The target was a SnoaL-like domain-containing protein from Phycisphaerae. Its site comprised an exposed strand, the loop before it and the helix after it.

Target sequence: MAKKSKKSPAPKPAAKKSASKKPAAKKPAKSGAKSGASKLAPKPVSSGKGATPAEIGAAVVAHLNSGAMSDTPLWDKFWSDAIESIEGSGMGWAGRKAMEAKCAEFMGENEILGCRASGPFVGATGFAVHIEIELKPKGGDVMQMKEVAVYTVKNGKVVREEFMYGGC

Starting 71-residue minibinder: SLEEIRRRALALARRIRERLKARGSKVSIEGDFANGRPYFLLIPDDSATVEEINALFREVLDELEAFRASQ

In silico complex, binder last:
């Protein structure tokens, strides 16, 4: 039953054979995009209000293992509208709408046959989850993908997700 | 060299960004470089549709793939 879950904003390494396939809501043209890497690096957790990394991580793992058909309830509760979604290819999507577009493209190109999540592994800036996906690309053979998804939490919300594959 | 690759990747991101701006695209791009590889962030404005975002993704992906092949 770990199937059909569109895992968390789902890494798309092989999904597009591009292995990649990103923000703006709160990001005027100049923010974070200065190649300073600060947008792509974990930031210290600034908790004090809202859900903790451990609480969000537990919810993410439970959701991914639930067979849920949609990640929207999880995103509505715990994702920042200014989410940055980074794939192992180096492609990123900024903002909730861009992240949703990425996920819709992935789901249109692949049939998800199963998903299992392990964790959360909680750290100072957020949490990580190990994810195993069985999928079938259109016109392709069933394949298995393994990845580590790393989530940065700030003020009770996931503000960055990065999917790491090919060595993890 | 790693610095040479970094310079080329950021230059590519700048060229794409300027091209998109010149044609009034609702989606912009920013470039970064970390851990020996380029990163490109797609940044749609509020009016961009899913179709516009995904069309730009495919365009940028083609250029990224060409960049990788030229290394």
């Amino acid at each position: 039953m770990a199937k059909k879950s569109k895992k968390s904003p789902a890494p798309k390494p092989a999904a597009k054979k591009s292995a990649s396939k990103k923000p703006a809501a709160k990001k005027p043209a100049k923010s974070g995009a200065k190649s300073g890497a600060s947008k792509l690096a974990p930031k210290p957790v600034s908790s004090g209000k809202g859900a903790t990394p451990a609480e969000i991580g537990a919810a993410v793992v439970a959701h991914l293992n639930s067979g849920a058909m949609s990640d929207t309830p999880l995103w509505d509760k715990f994702w920042s509208d200014a989410i940055e979604s980074i794939e192992g290819s180096g492609m990123g999507w900024a903002g909730r709408k861009a992240m949703e577009a990425k996920c819709a493209e992935f789901m249109g190109e692949n049939e998800i046959l199963g998903c299992r999540a392990s964790g959360p592994f909680v750290g100072a800036t957020g949490f990580a989850v190990h994810i195993e996906i069985e999928l079938k690309p259109k016109g392709g053979d069933v394949m298995q993908m393994k990845e580590v998804a790393v989530y940065t939490v700030k003020n009770g919300k996931v503000v960055r997700e990065e999917f790491m594959y090919g060595g993890c | 060299s790693l610095e040479e690759i970094r310079r080329r990747a950021l230059a590519l991101a700048r060229r794409i960004r300027e091209r998109l701006k010149a044609r009034g695209s609702k989606v912009s791009i920013e470039g970064d470089f970390a851990n020996g590889r380029p990163y490109f962030l797609l940044i749609p404005d509020d009016s961009a549709t899913v179709e516009e975002i995904n069309a730009l993704f495919r365009e940028v992906l083609d250029e990224l793939e060409a960049f990788r092949a030229s290394q």

All structures were computed, and every binding outcome was a prediction from those models rather than a measurement.

The binder's second strand paired with target Gly90, Gly92 and Ala94 through backbone hydrogen bonds. Its second helix lay across target Met91 and Trp93 and the helix spanning Lys97 to Glu105. Each candidate was compared with the parent, the best design up to that point.

Ala48→Glu changed a binder loop residue whose backbone hydrogen-bonded to target Lys97. It was predicted to be strongly affinity-reducing. No reliable complex emerged, so the cause was unclear, though the loop may have had little tolerance for a long, charged side chain.

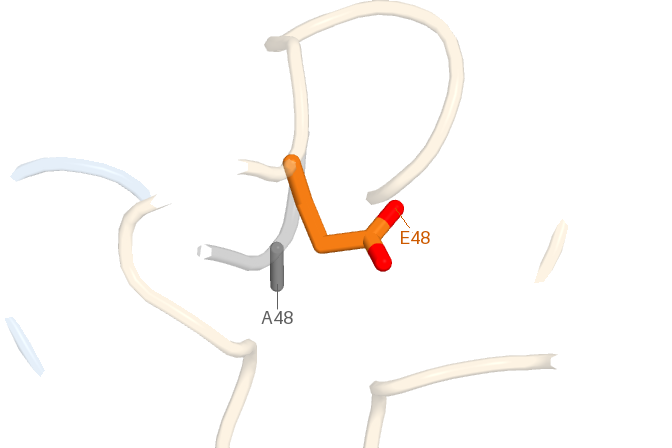
Ala48→Glu, with no target residue near enough to draw; close-ups show old side chains in gray, new ones in orange and target residues in blue. Each close-up shows one of several predicted models, with close polar atoms joined by dashes; a bond that most other predictions lack is treated as absent in the text.

Ala48→Lys + Arg58→Tyr altered the same loop position and the binder's salt bridge to target Glu105. The computed consequence was a large loss, again without a dependable pose. Both charges at position 48 had now fared badly, although the second substitution prevented assigning blame here.

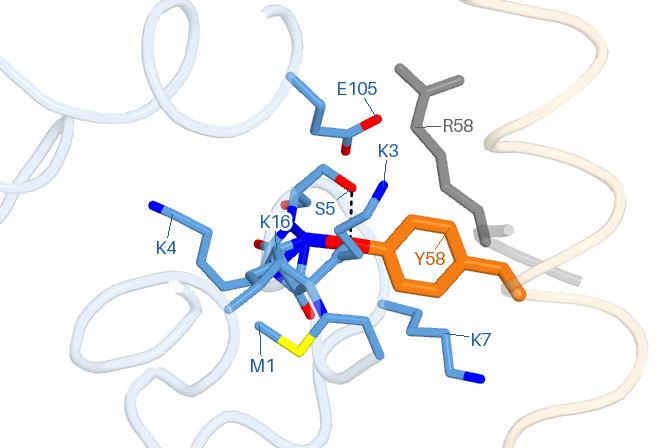
Arg58→Tyr with target Glu105 and N-terminal residues including Ser5.

Leu41→Arg + Arg58→Tyr combined that helix substitution with one on the binder strand, where leucine rested on target Gly92, Trp93 and Ala94. This candidate was a weaker predicted binder. In a shifted pose, Arg41 formed a salt bridge with target Glu84 but left Gly92 and Trp93, while Tyr58 hydrogen-bonded to Glu105. The new polar contacts apparently did not repay the lost packing and original salt bridge.

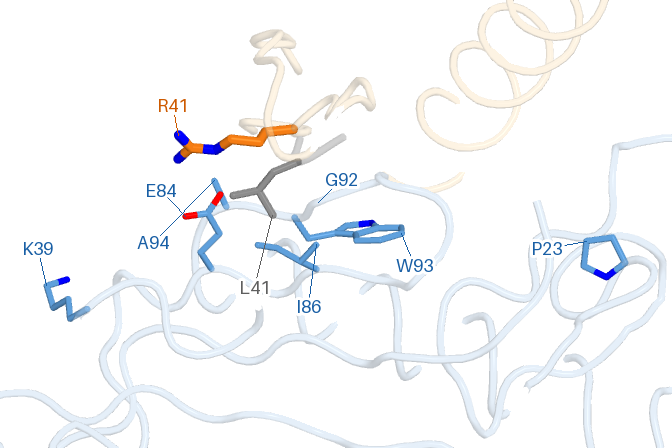
Leu41→Arg with target Glu84, Ile86, Gly92, Trp93 and Ala94.

Leu61→Pro replaced a residue in the binder's second helix that had no consistent target contact. The modelled change reduced affinity. Pro61 touched target Met91, but binder Ile53 and Asn54 lost hold of target Ala101. Proline lacks the amide hydrogen a helix needs and probably distorted this one.

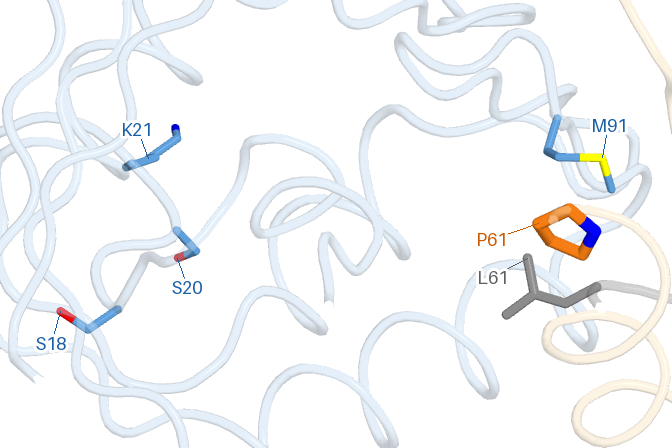
Leu61→Pro with target Met91, Ser18, Ser20 and Lys21.

Arg37→Lys + Phe57→Ile replaced the binder's hydrogen bond donor to the target Gly88 backbone and a ring lying against Met91 and Trp93. The prediction was a loss. The binder moved, Lys37 met target Cys168 instead, and Ile57 kept only Trp93. The missing loop hydrogen bond may have mattered, but the effects were not separable.

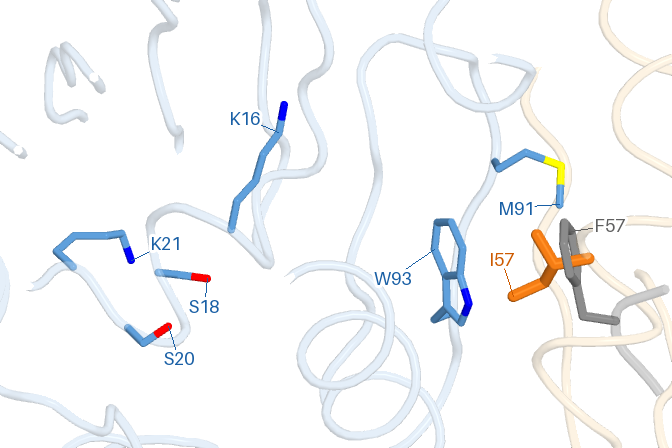
Phe57→Ile with target Met91 and Trp93.

Pro44→Leu changed the end of the binder strand, which sat against target Ala98. The variant was expected to bind far more weakly than the parent. It yielded no trustworthy pose; proline's compact, rigid ring may have shaped the approach to the Lys97-binding loop.

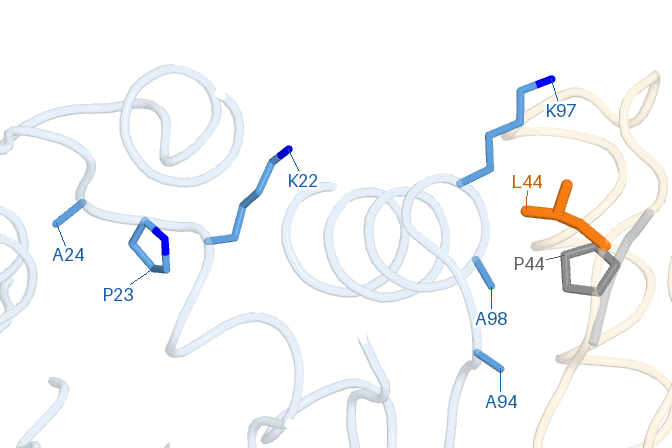
Pro44→Leu with target Ala94, Lys97 and Ala98.

In Arg37→Met + Ile43→Pro, the original binder residues had contacted the target Gly88 backbone and Ala24 and Ala94, respectively. The pair sharply reduced predicted affinity, and no placement was convincing. Methionine could not supply arginine's side-chain hydrogen bond, and proline could have disrupted the strand.

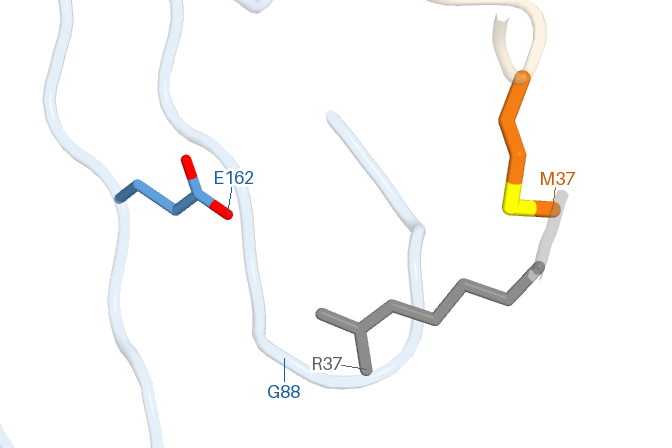
Arg37→Met, laid onto the parent's pose, with target Gly88 and Glu162.

Leu42→Glu + Val50→Tyr replaced a binder strand residue that covered target Met91 and Trp93 and paired with Gly92 and Ala94, plus a helix residue touching Ala101. A large loss was computed, with the complex left uncertain. Burying a charge or crowding the helices could each have explained it.

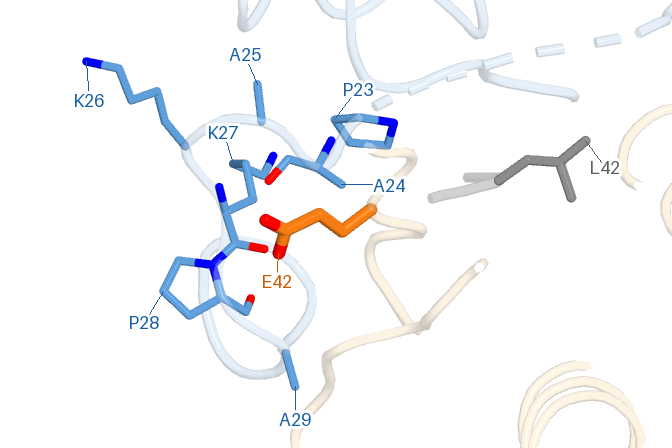
Leu42→Glu, laid onto the parent's pose, with the target stretch from Pro23 to Ala29.

Leu61→Lys returned to the binder helix position that lacked a persistent target contact. This candidate was a stronger predicted binder and became the parent. Lys61 made no lasting contact either, but the pose shifted, bringing binder Arg68 against target Ser89 and Gly90 and taking Val60 off Met91. Unlike proline, lysine suits a helix and solvent exposure, so the benefit was plausibly indirect.

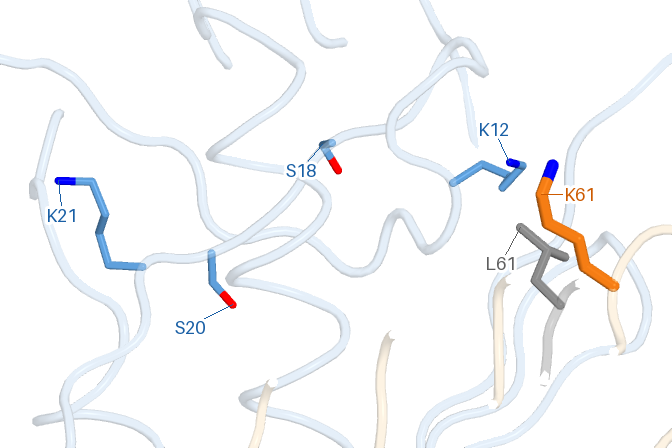
Leu61→Lys with target Lys12, Ser18, Ser20 and Lys21.

Phe57→Gly + Leu64→Met changed two binder helix residues that touched target Met91, the phenylalanine also touching Trp93. The pair enhanced modelled affinity and was carried forward. Gly57 only grazed Met91, while Met64 covered both Gly90 and Met91. Binder Val60 regained Met91, and Arg68 gave up its new packing. Less bulk and a flexible methionine may have let the helix reseat, though neither substitution was tested alone.

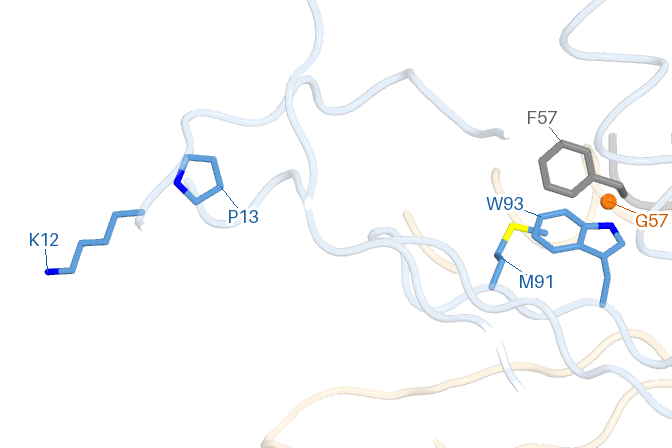
Phe57→Gly with target Met91, Trp93, Lys12 and Pro13.

Ala13→Ile + Arg17→Lys lay in the binder's first helix, where neither residue engaged the target. The prediction was a gain, and both were kept. Neither new side chain contacted the target, and the shifted binder lost Tyr39's contact with target Ile86 and Arg68's hydrogen bond to Ser89. The contacts did not explain the gain; better internal packing was one possibility.

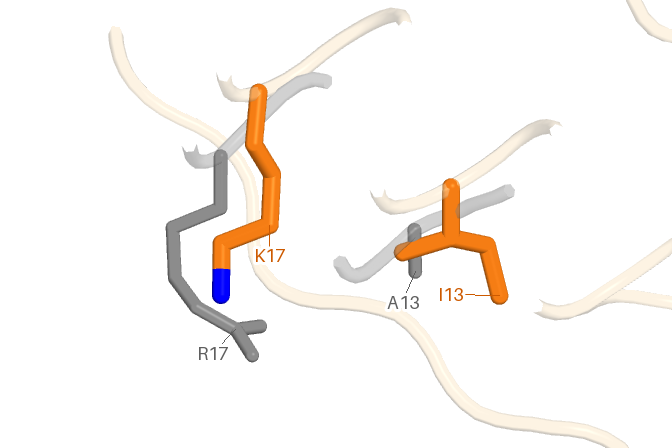
Ala13→Ile + Arg17→Lys, with no target residue within drawing range.

Asp46→Pro altered another binder loop residue whose backbone bonded to target Lys97. The candidate was predicted to bind about as well as the parent, which was retained. The bond survived a shift in pose, consistent with its not needing the aspartate side chain.

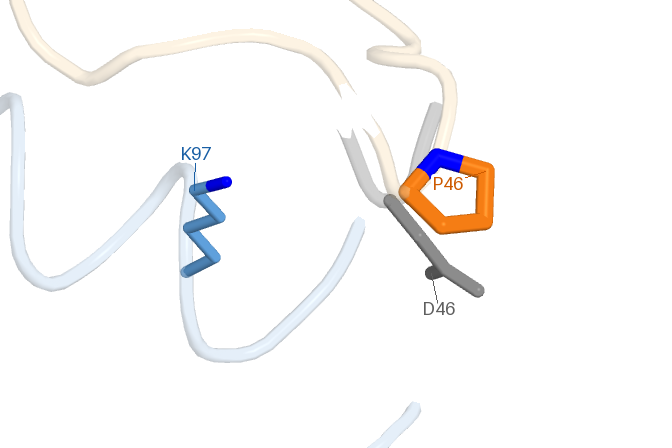
Asp46→Pro with target Lys97.

Met64→His + Glu65→Leu replaced the binder methionine on target Gly90 and Met91 and a neighbour with no regular contact. This was affinity-reducing in the model. The pose moved, His64 merely brushed target Ser89, and Leu65 stayed unengaged. Although binder Phe40 reached Met91, losing the nonpolar cover at position 64 was the likelier cause.

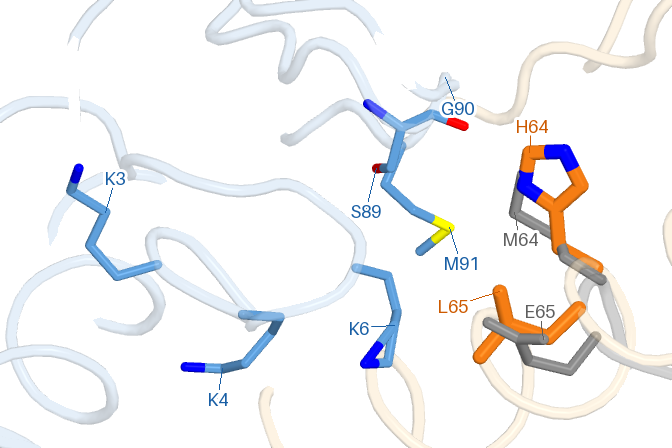
Met64→His + Glu65→Leu with target Ser89, Gly90 and Met91.

Gln71→Asn shortened the binder's C-terminal residue, which had no stable target contact. No real difference was predicted, and the parent stood. The pose shifted but Asn71 remained free, as expected of a conservative terminal substitution.

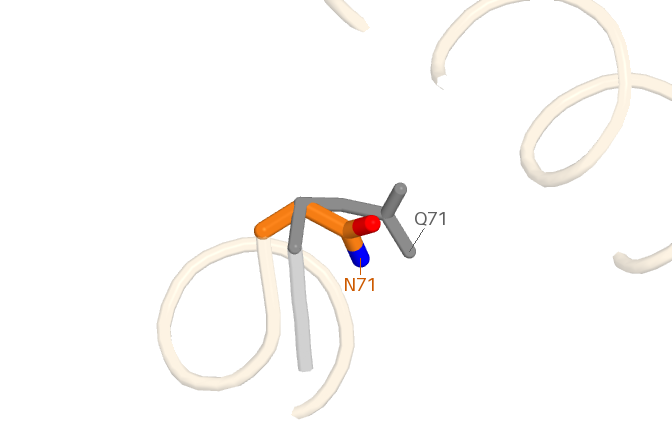
Gln71→Asn, with no target residue close enough to show.

Leu41→Phe revisited the binder leucine on target Gly92, Trp93 and Ala94. The variant was a weaker computed binder. Its ring reached Ile86 and kept Gly92 but left Trp93 and Ala94. Arginine had also lost Trp93, suggesting that leucine fitted this shallow patch better than larger side chains.

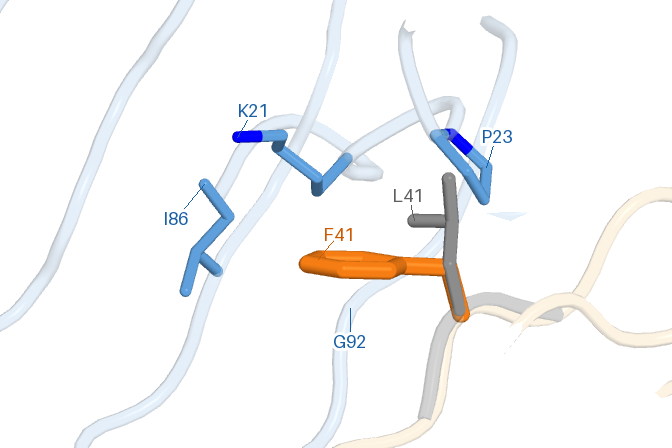
Leu41→Phe, with the parent laid onto the new pose, beside target Ile86 and Gly92.

Leu42→His changed the binder residue that paired with target Gly92 and Ala94 and leaned on Trp93. Predicted affinity fell. His42 preserved those contacts, touched Met91 and added a hydrogen bond to the Gly92 backbone. Burying a polar group probably cost more than these returned, in keeping with the earlier glutamate candidate.

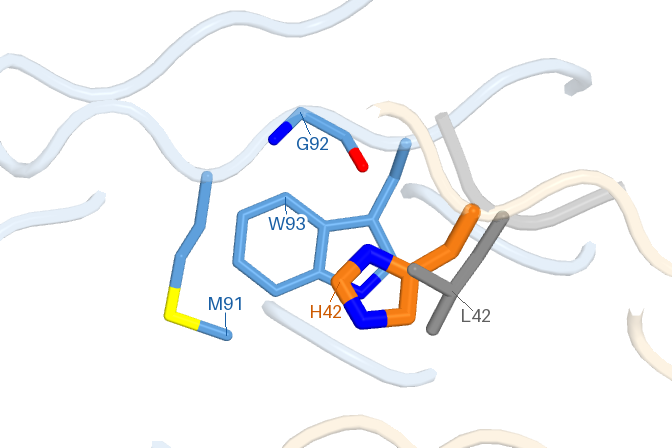
Leu42→His with target Met91, Gly92 and Trp93.

Val60→Tyr enlarged a binder helix residue resting on target Met91. The modelled result was a large loss. Tyr60 still met Met91, and in the shifted pose binder Tyr39, Phe40 and Leu41 gained target Ile86, Met91 and Glu84, respectively. These additions did not explain the loss; the bulky ring may have forced a strained fit.

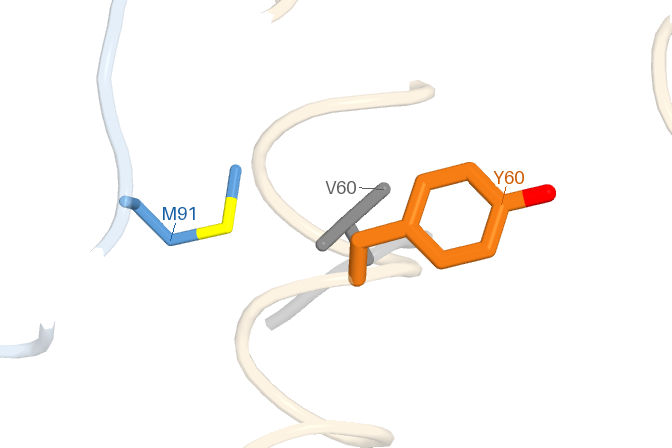
Val60→Tyr with target Met91.

Arg37→Asn + Phe40→Tyr changed the binder arginine, by then bonded to the target Ser89 backbone, and a strand residue paired with Gly90 and Gly92. The candidate was predicted to bind far more weakly. The pose shifted and binder Leu42 gained Met91; Tyr40 kept the pairing, but Asn37 lost contact. Asparagine's short reach or tyrosine's added hydroxyl could have been responsible.

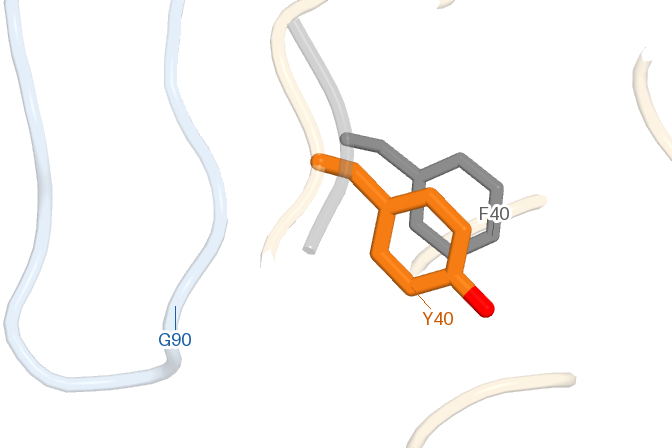
Phe40→Tyr with target Gly90.

The best design carried Ala13→Ile + Arg17→Lys + Phe57→Gly + Leu61→Lys + Leu64→Met. Its interface was modelled with confidence, and its predicted binding was far better than the starting design's.

Final sequence: SLEEIRRRALALIRRIKERLKARGSKVSIEGDFANGRPYFLLIPDDSATVEEINALGREVKDEMEAFRASQ

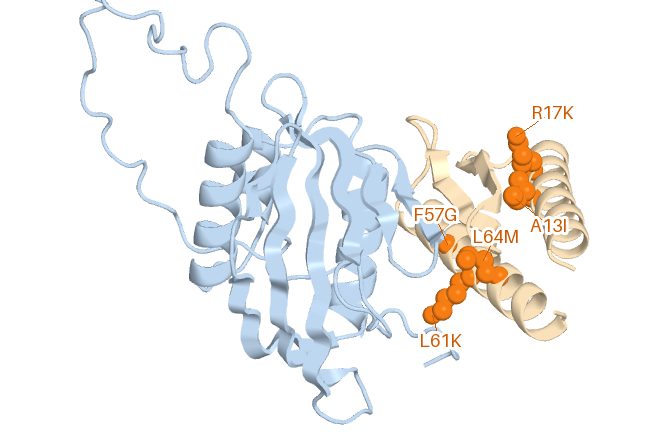
The final complex, with the target in pale blue, the binder in pale orange and side chains differing from the start as orange spheres.

The predictions favored a binder strand paired through the backbones of positions 40 and 42 with target Gly90, Gly92 and Ala94, with leucines at 41 and 42 against Trp93. Binder Arg37 reached the target loop backbone, and every candidate replacing it fared worse, though always alongside another substitution. Compact Pro44 and Ala48 suited the region around target Lys97 and Ala98, while position 46 tolerated proline.

On the second helix, the favored design set Val50, Ile53 and Asn54 against target Ala101 and paired Arg58 with Glu105. Target Met91 appeared best served by small, nonpolar Val60 and flexible Met64, the latter accompanied by glycine at 57, with lysine preferred at nearby 61. The predictions disfavored polar groups at 42, larger side chains at 41, 44 and 60, charge at 48 and proline within this helix. Added contacts alone did not ensure better predicted binding.